The target is a CHAT domain-containing protein from Verrucomicrobiales.

Target sequence: MPRVPLYLKNIVCLEALWTEELENRLSVLPILELTARTTSTKFIYLTCNTKAELRHNLGLVSRKKSYGILVLAFHGDPGKIELAKHVVVSLDSLATMMGRKFAGWVVHFASCSTVQADEERLTRFVTETQVALVTGFTQTLDWTEGAVMDLLLLRWLQDYRDLNAFWKHLQKRYPDLIETTGMTAFPLALATQTKSQPQPNARGRGSRRKTSAPG

Starting minibinder: MSKSLKEELESLKSSGSPEDYQEFLQNRLIEEHNEDKKNGDKYLSSDFILELVALSFRMNRASSKDKSPAYREESAQDFKEFIELLMKYAKR

All structures and binding outcomes here are computed predictions, not laboratory measurements.

Q: Is predicted binding better after the binder edits Asp47Ala, Ala76Ser and Phe79Leu, or not?

A: Not. It is predicted to be far worse, so the starting design remains the incumbent, the best so far and the base for new edits. Originally, Phe79 rests against target Thr144, Ala147 and Val148, Ala76 meets target Trp143 and Thr144, and Asp47 makes only glancing contact. A smaller leucine and a polar serine may fit this surface poorly, but the variant cannot be placed reliably.

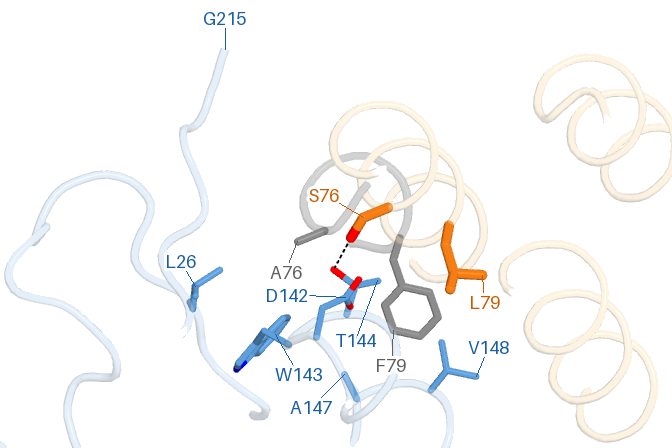
Phe79Leu and Ala76Ser are shown with target Trp143, Thr144 and Val148, with old side chains gray, new ones orange and target residues blue. Each close-up shows one of several predicted models, with close polar atoms joined by dashes; the text follows the consensus of the predictions, so the two can differ.

Q: Is the Ser75Ala design an improvement or a regression?

A: A large predicted regression. Binder Ser75 hydrogen-bonds to target Thr144, and alanine lacks its hydroxyl. No dependable binding arrangement emerges, suggesting that this small polar group helps position helix 4.

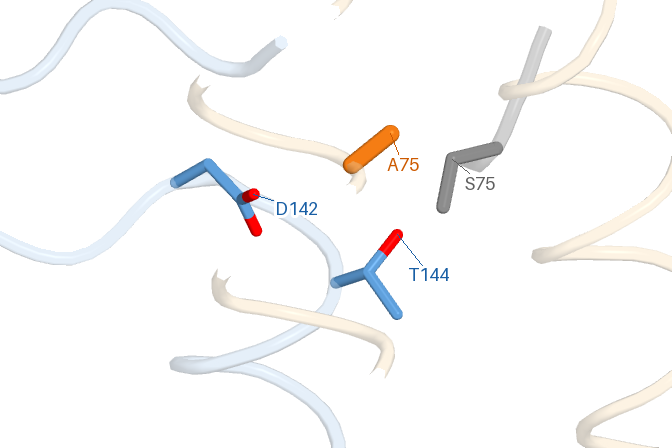
Ser75Ala is overlaid on the incumbent's pose beside target Asp142 and Thr144.

Q: What do Leu50Tyr, Phe57Tyr and Ala90Pro do to binding?

A: They severely impair predicted binding and leave the pose uncertain. In the incumbent, Leu50 lies against target Leu152, Arg155 and Trp156, Phe57 nestles among target residues including Val148, Met149 and Leu177, and Ala90 touches target Arg37. The tyrosines may force hydroxyls into greasy sites, or proline may constrain the binder's tail.

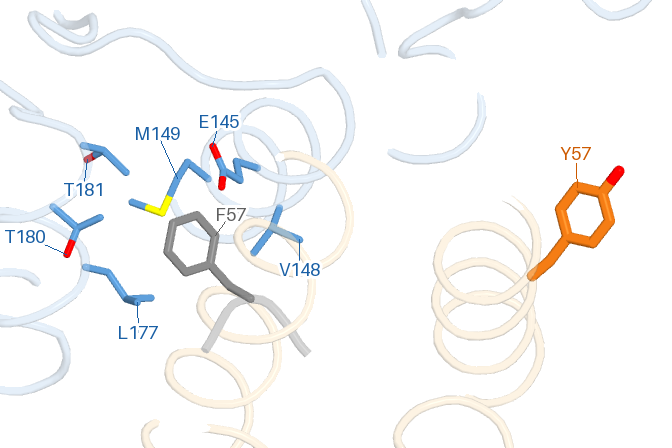
Phe57Tyr is overlaid on the incumbent's pose among target Val148, Met149 and Leu177.

Q: Will Ala54Val, Phe57Asn and Phe79Trp let the binder engage the target more strongly?

A: No, far less strongly in the prediction, with no trustworthy placement. Asparagine removes binder Phe57's broad nonpolar surface, while the other edits add bulk where Ala54 meets target Tyr174 and Phe79 meets target Val148. Either lost packing or crowding could be responsible.

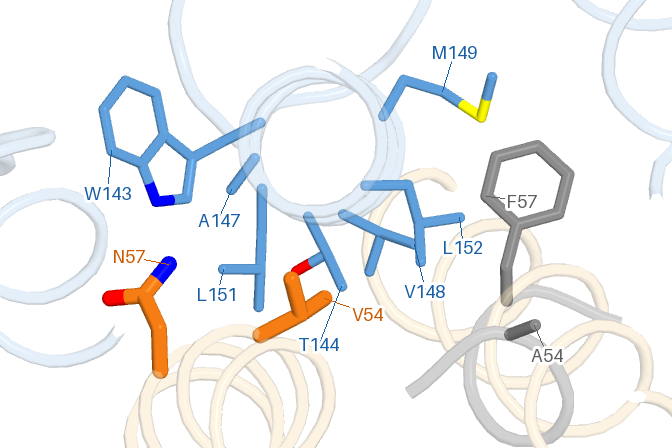
Phe57Asn and Ala54Val are overlaid on the incumbent's pose with target Val148, Met149 and Leu152.

Q: True or false: the design with Glu51Leu, Arg61His and Phe79Asn binds less tightly than the incumbent?

A: True, it is predicted to bind far less tightly, and its position is unresolved. The edits remove the binder's side of the salt bridges from Glu51 to target Arg173 and from Arg61 to target Glu145, along with Phe79's ring. Their separate costs are unknown.

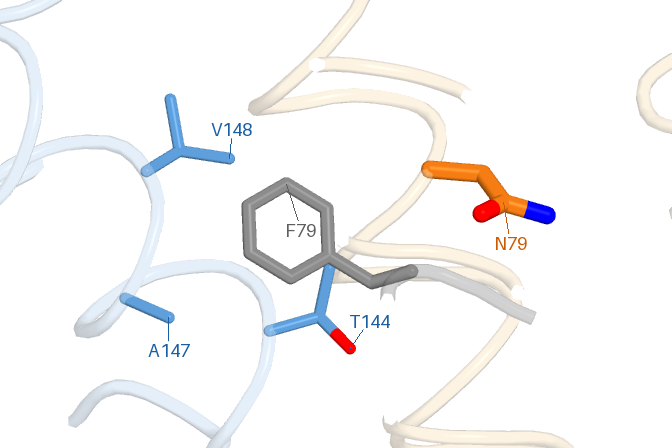
Phe79Asn is overlaid on the incumbent's pose near target Thr144, Ala147 and Val148.

Q: Does Arg92Leu hurt binding?

A: Yes, predicted binding suffers greatly. Binder Arg92 leans against target Arg37, so removing one of these like charges might seem helpful. Yet the leucine variant finds no convincing pose, which the contacts do not explain.

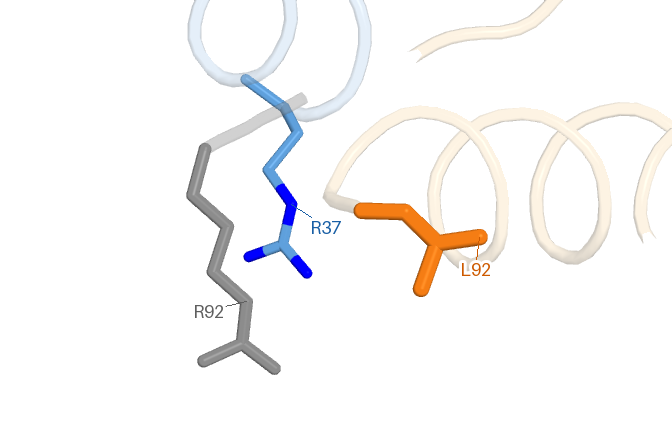
Arg92Leu is overlaid on the incumbent's pose beside target Arg37.

Q: Is binding better after Lys91Phe, or not?

A: Not. Predicted binding is worse. Binder Lys91 only grazes target Arg37 and Thr38. Phenylalanine finds no lasting partner, and the binder adopts a different pose, so even a peripheral residue can matter.

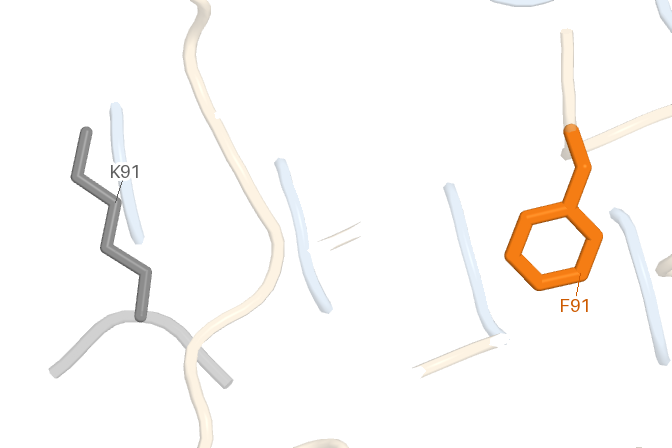
Lys91Phe is shown with the old binder overlaid on the new pose and no target residue near enough to draw.

Q: Are Arg72Leu, Leu86Asp and Met87Gln together an improvement or a regression?

A: A large predicted regression, without a reliable pose. In the incumbent, Arg72 contacts target Asp142, while Leu86 and Met87 cover target Leu34. Burying aspartate against leucine is probably costly, although this design does not isolate that edit.

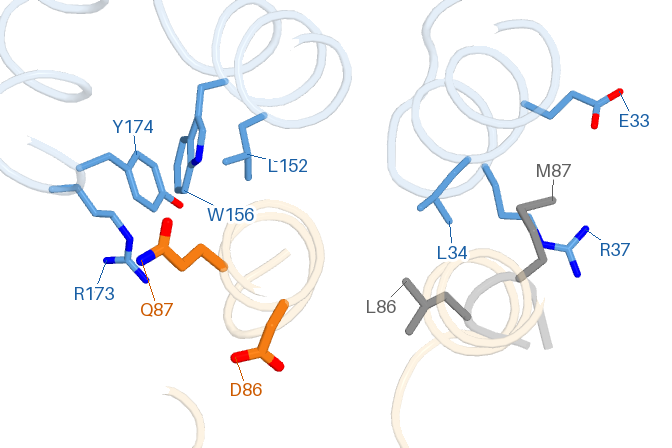
Met87Gln and Leu86Asp are overlaid on the incumbent's pose with target Glu33, Leu34 and Arg37.

Q: What does Leu50Trp do to binding?

A: It impairs predicted binding. Tryptophan keeps contact with target Arg155 but trades target Leu152 and Trp156 for Thr38 and Leu151. Binder Val53 also loses target Val148, suggesting that the large ring disturbs the seating of helix 3.

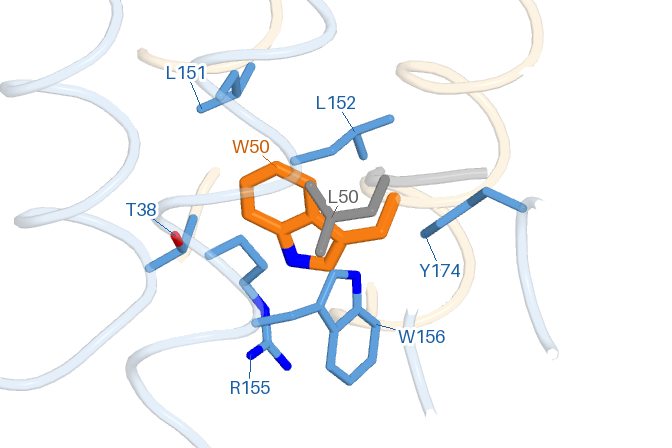
Leu50Trp is shown with target Thr38, Leu151, Leu152, Arg155 and Trp156.

Q: Will Asp47Gln, Leu50Ala and Arg58Val let the binder engage more strongly?

A: No, it is expected to engage far less strongly, and its placement is uncertain. Binder Asp47 contributes little contact, but Leu50Ala shortens the side chain facing target Leu152 and Trp156, and Arg58Val removes the charge paired with target Asp176. Both losses plausibly contribute.

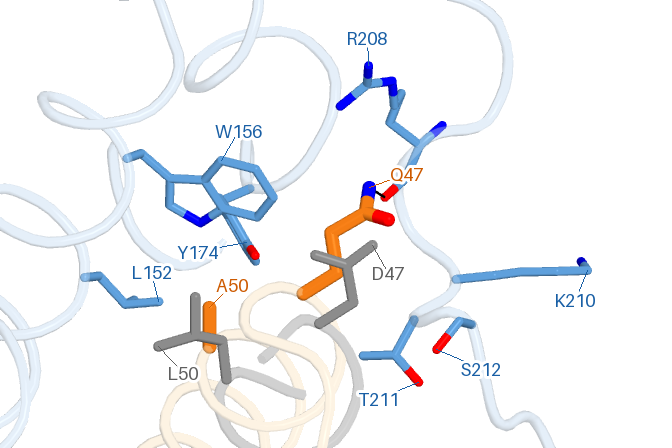
Leu50Ala and Asp47Gln are shown with target Leu152, Trp156 and Tyr174.

Q: True or false: the Tyr21Phe design binds less tightly than the incumbent?

A: False; it is predicted to bind more tightly and becomes the incumbent. Neither side chain at this position in binder helix 2 keeps contact with the target. Elsewhere, the charges of binder Arg92 and target Arg37 no longer sit close together. Any benefit appears indirect, and the contacts do not reveal how removing the hydroxyl produces it.

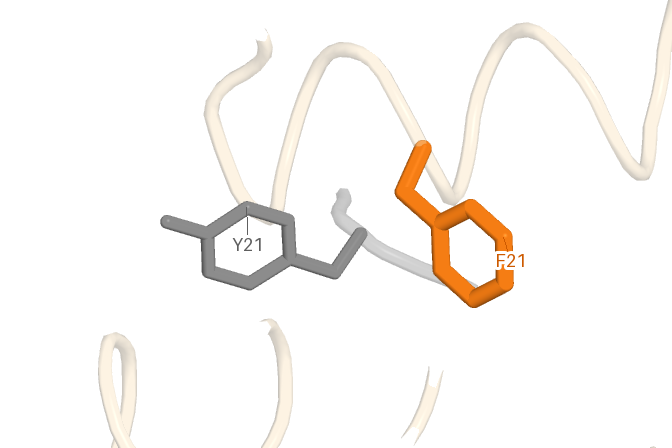
Tyr21Phe is shown with no target residue near enough to draw.

Q: Do Lys42Glu, Val53Ala and Arg92Gln hurt binding?

A: Yes, they hurt predicted binding. Val53 presses against target Leu151 and Leu152, whereas alanine hardly reaches the surface. Gln92 touches target Arg37 without the previous backbone hydrogen bond, and binder position 42 stays out of the interface. Gains elsewhere, including a hydrogen bond from binder Glu51 to target Tyr174, do not compensate.

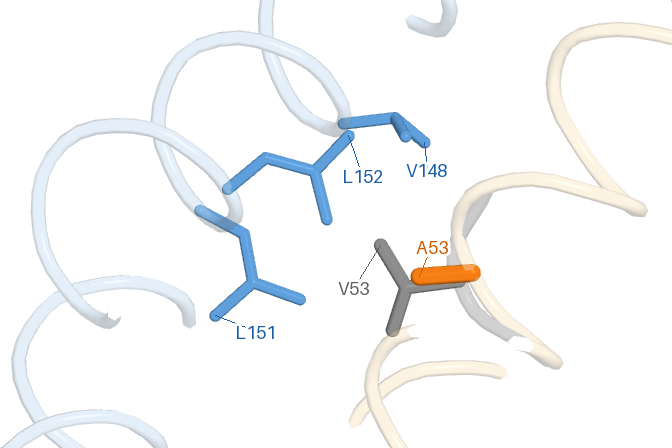
Val53Ala is shown with target Val148, Leu151 and Leu152.

Q: Is binding better after Ala76Val, or not?

A: Not. Predicted binding is far worse, with no settled pose. The incumbent's Ala76 just brushes target Leu26 and Thr144. Light contact need not mean spare room, and branched valine may be too bulky here.

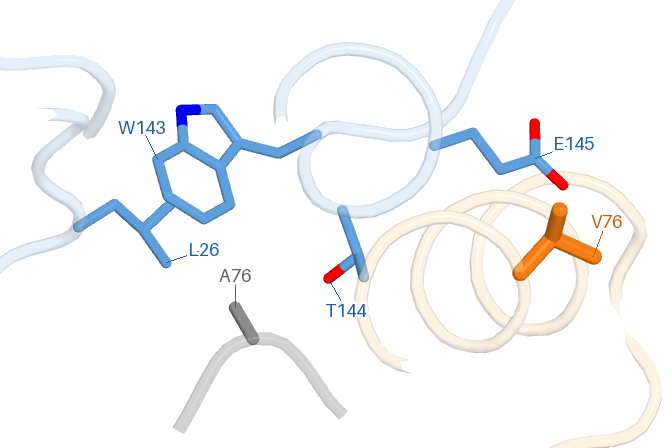
Ala76Val is overlaid on the incumbent's pose near target Leu26, Trp143 and Thr144.

Q: Is the design with Val53Ala, Lys91Ala and Arg92Gln an improvement or a regression?

A: A predicted regression. Ala53 meets target Val148 instead of Leu151 and Leu152. Target Arg37 gains a hydrogen bond from the backbone of binder Ala91 but loses those from binder positions 87 and 92. Either region could account for the decline.

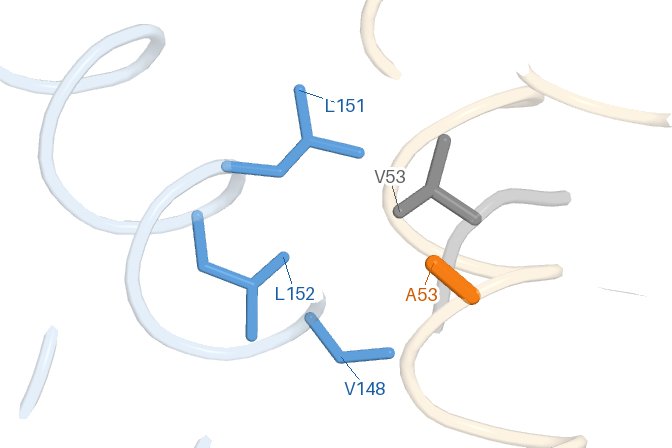
Val53Ala is shown beside target Val148, Leu151 and Leu152.

Q: What do Val53Met, Asn60Tyr and Met87Val do to binding?

A: They enhance predicted binding and join Tyr21Phe in the incumbent. Tyr60 hydrogen-bonds to target Asp142, as asparagine does, and adds packing against target Asp142, Thr144 and Glu145. Met53 retains target Leu151 but not Leu152. Val87 still covers target Glu33, Leu34 and Arg37, though its backbone hydrogen bond is gone, and binder Ile49 now reaches that same leucine. The tyrosine's added surface is a plausible benefit, but credit belongs to the combination.

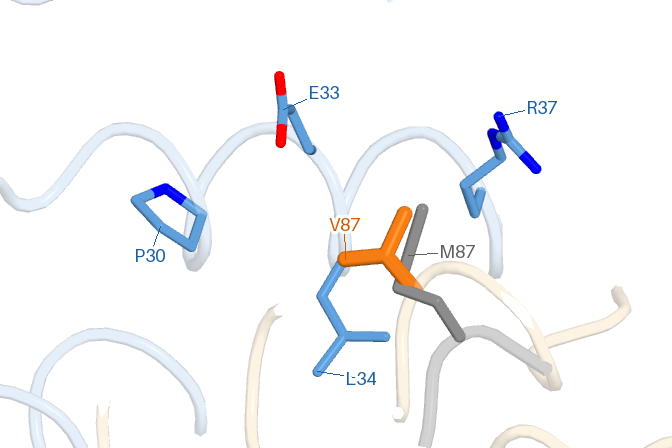
Met87Val is shown with target Pro30, Glu33, Leu34 and Arg37.

Q: Will Leu50Lys, Glu73Asn and Arg92Ser let the binder engage more strongly?

A: No, modelled binding is far weaker. Lys50 keeps leucine's neighbors and adds a salt bridge to target Asp159, while Asn73 skims target Leu26. However, Ser92 gives up target Thr38 and Thr39, and binder Ser46, Ile49 and Lys80 lose packing. Those losses, or placing a charge beside nonpolar residues, may outweigh the new bridge.

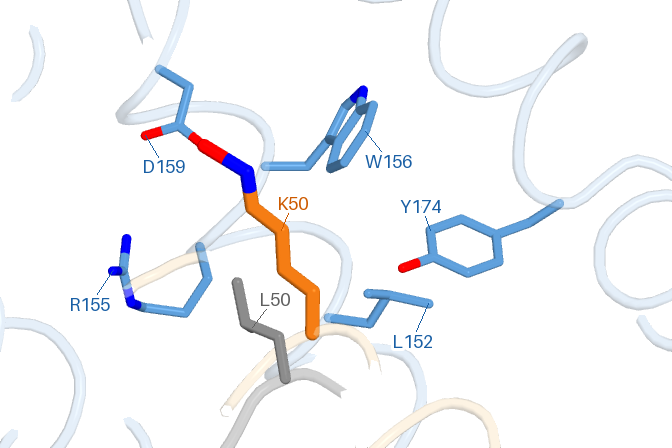
Leu50Lys is shown with target Leu152, Arg155, Trp156 and Asp159.

Q: True or false: adding Ser75Ala to the current incumbent makes it bind less tightly?

A: True, far less tightly by prediction, and the pose becomes unreliable. Binder Ser75 now touches target Thr144 only lightly, so a lost hydrogen bond to the target cannot fully explain why alanine fares poorly in both backgrounds.

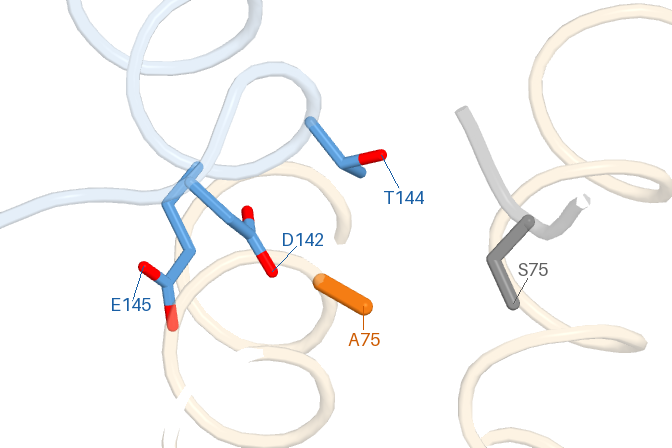
Ser75Ala is overlaid on the incumbent's pose near target Asp142, Thr144 and Glu145.

The best design overall carries Tyr21Phe, Val53Met, Asn60Tyr and Met87Val. It is predicted to bind far better than the start, with a confidently modelled interface.

Final sequence: MSKSLKEELESLKSSGSPEDFQEFLQNRLIEEHNEDKKNGDKYLSSDFILELMALSFRMYRASSKDKSPAYREESAQDFKEFIELLVKYAKR

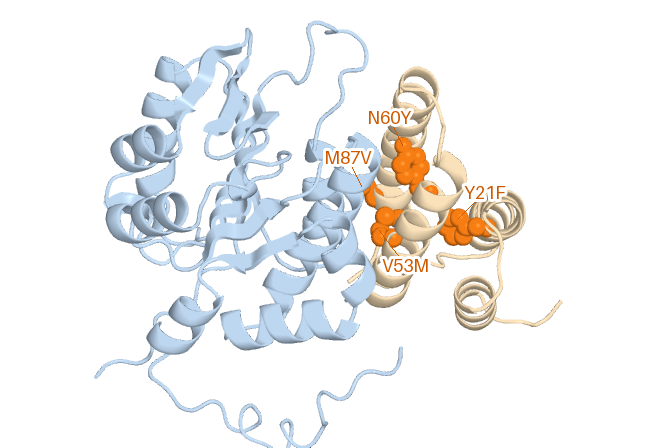
The final complex shows the target in pale blue, the binder in pale orange and the changed side chains as orange spheres.

For this target, the predictions favor a nonpolar face built from binder helices 3 and 4. Leu50 sits against target Leu152 and Trp156, the rings of Phe57 and Phe79 flank target Val148, and aliphatic Ile83, Leu86 and Val87 cover target Leu34. Complementary charges accompany this face: binder Glu51, Arg58, Arg61 and Arg72 pair with target Arg173, Asp176, Glu145 and Asp142, respectively. Support for most of these positions comes from modelled contacts or combined edits.

On the binder, the predictions also favor phenylalanine at 21, the combination of Met53, Tyr60 and Val87, and keeping small Ser75 and Ala76 and basic Lys91 and Arg92. They argue against extra bulk at 50 or 76, hydrophobic replacements at 91 or 92 and, less certainly, shrinking the nonpolar face or making it polar.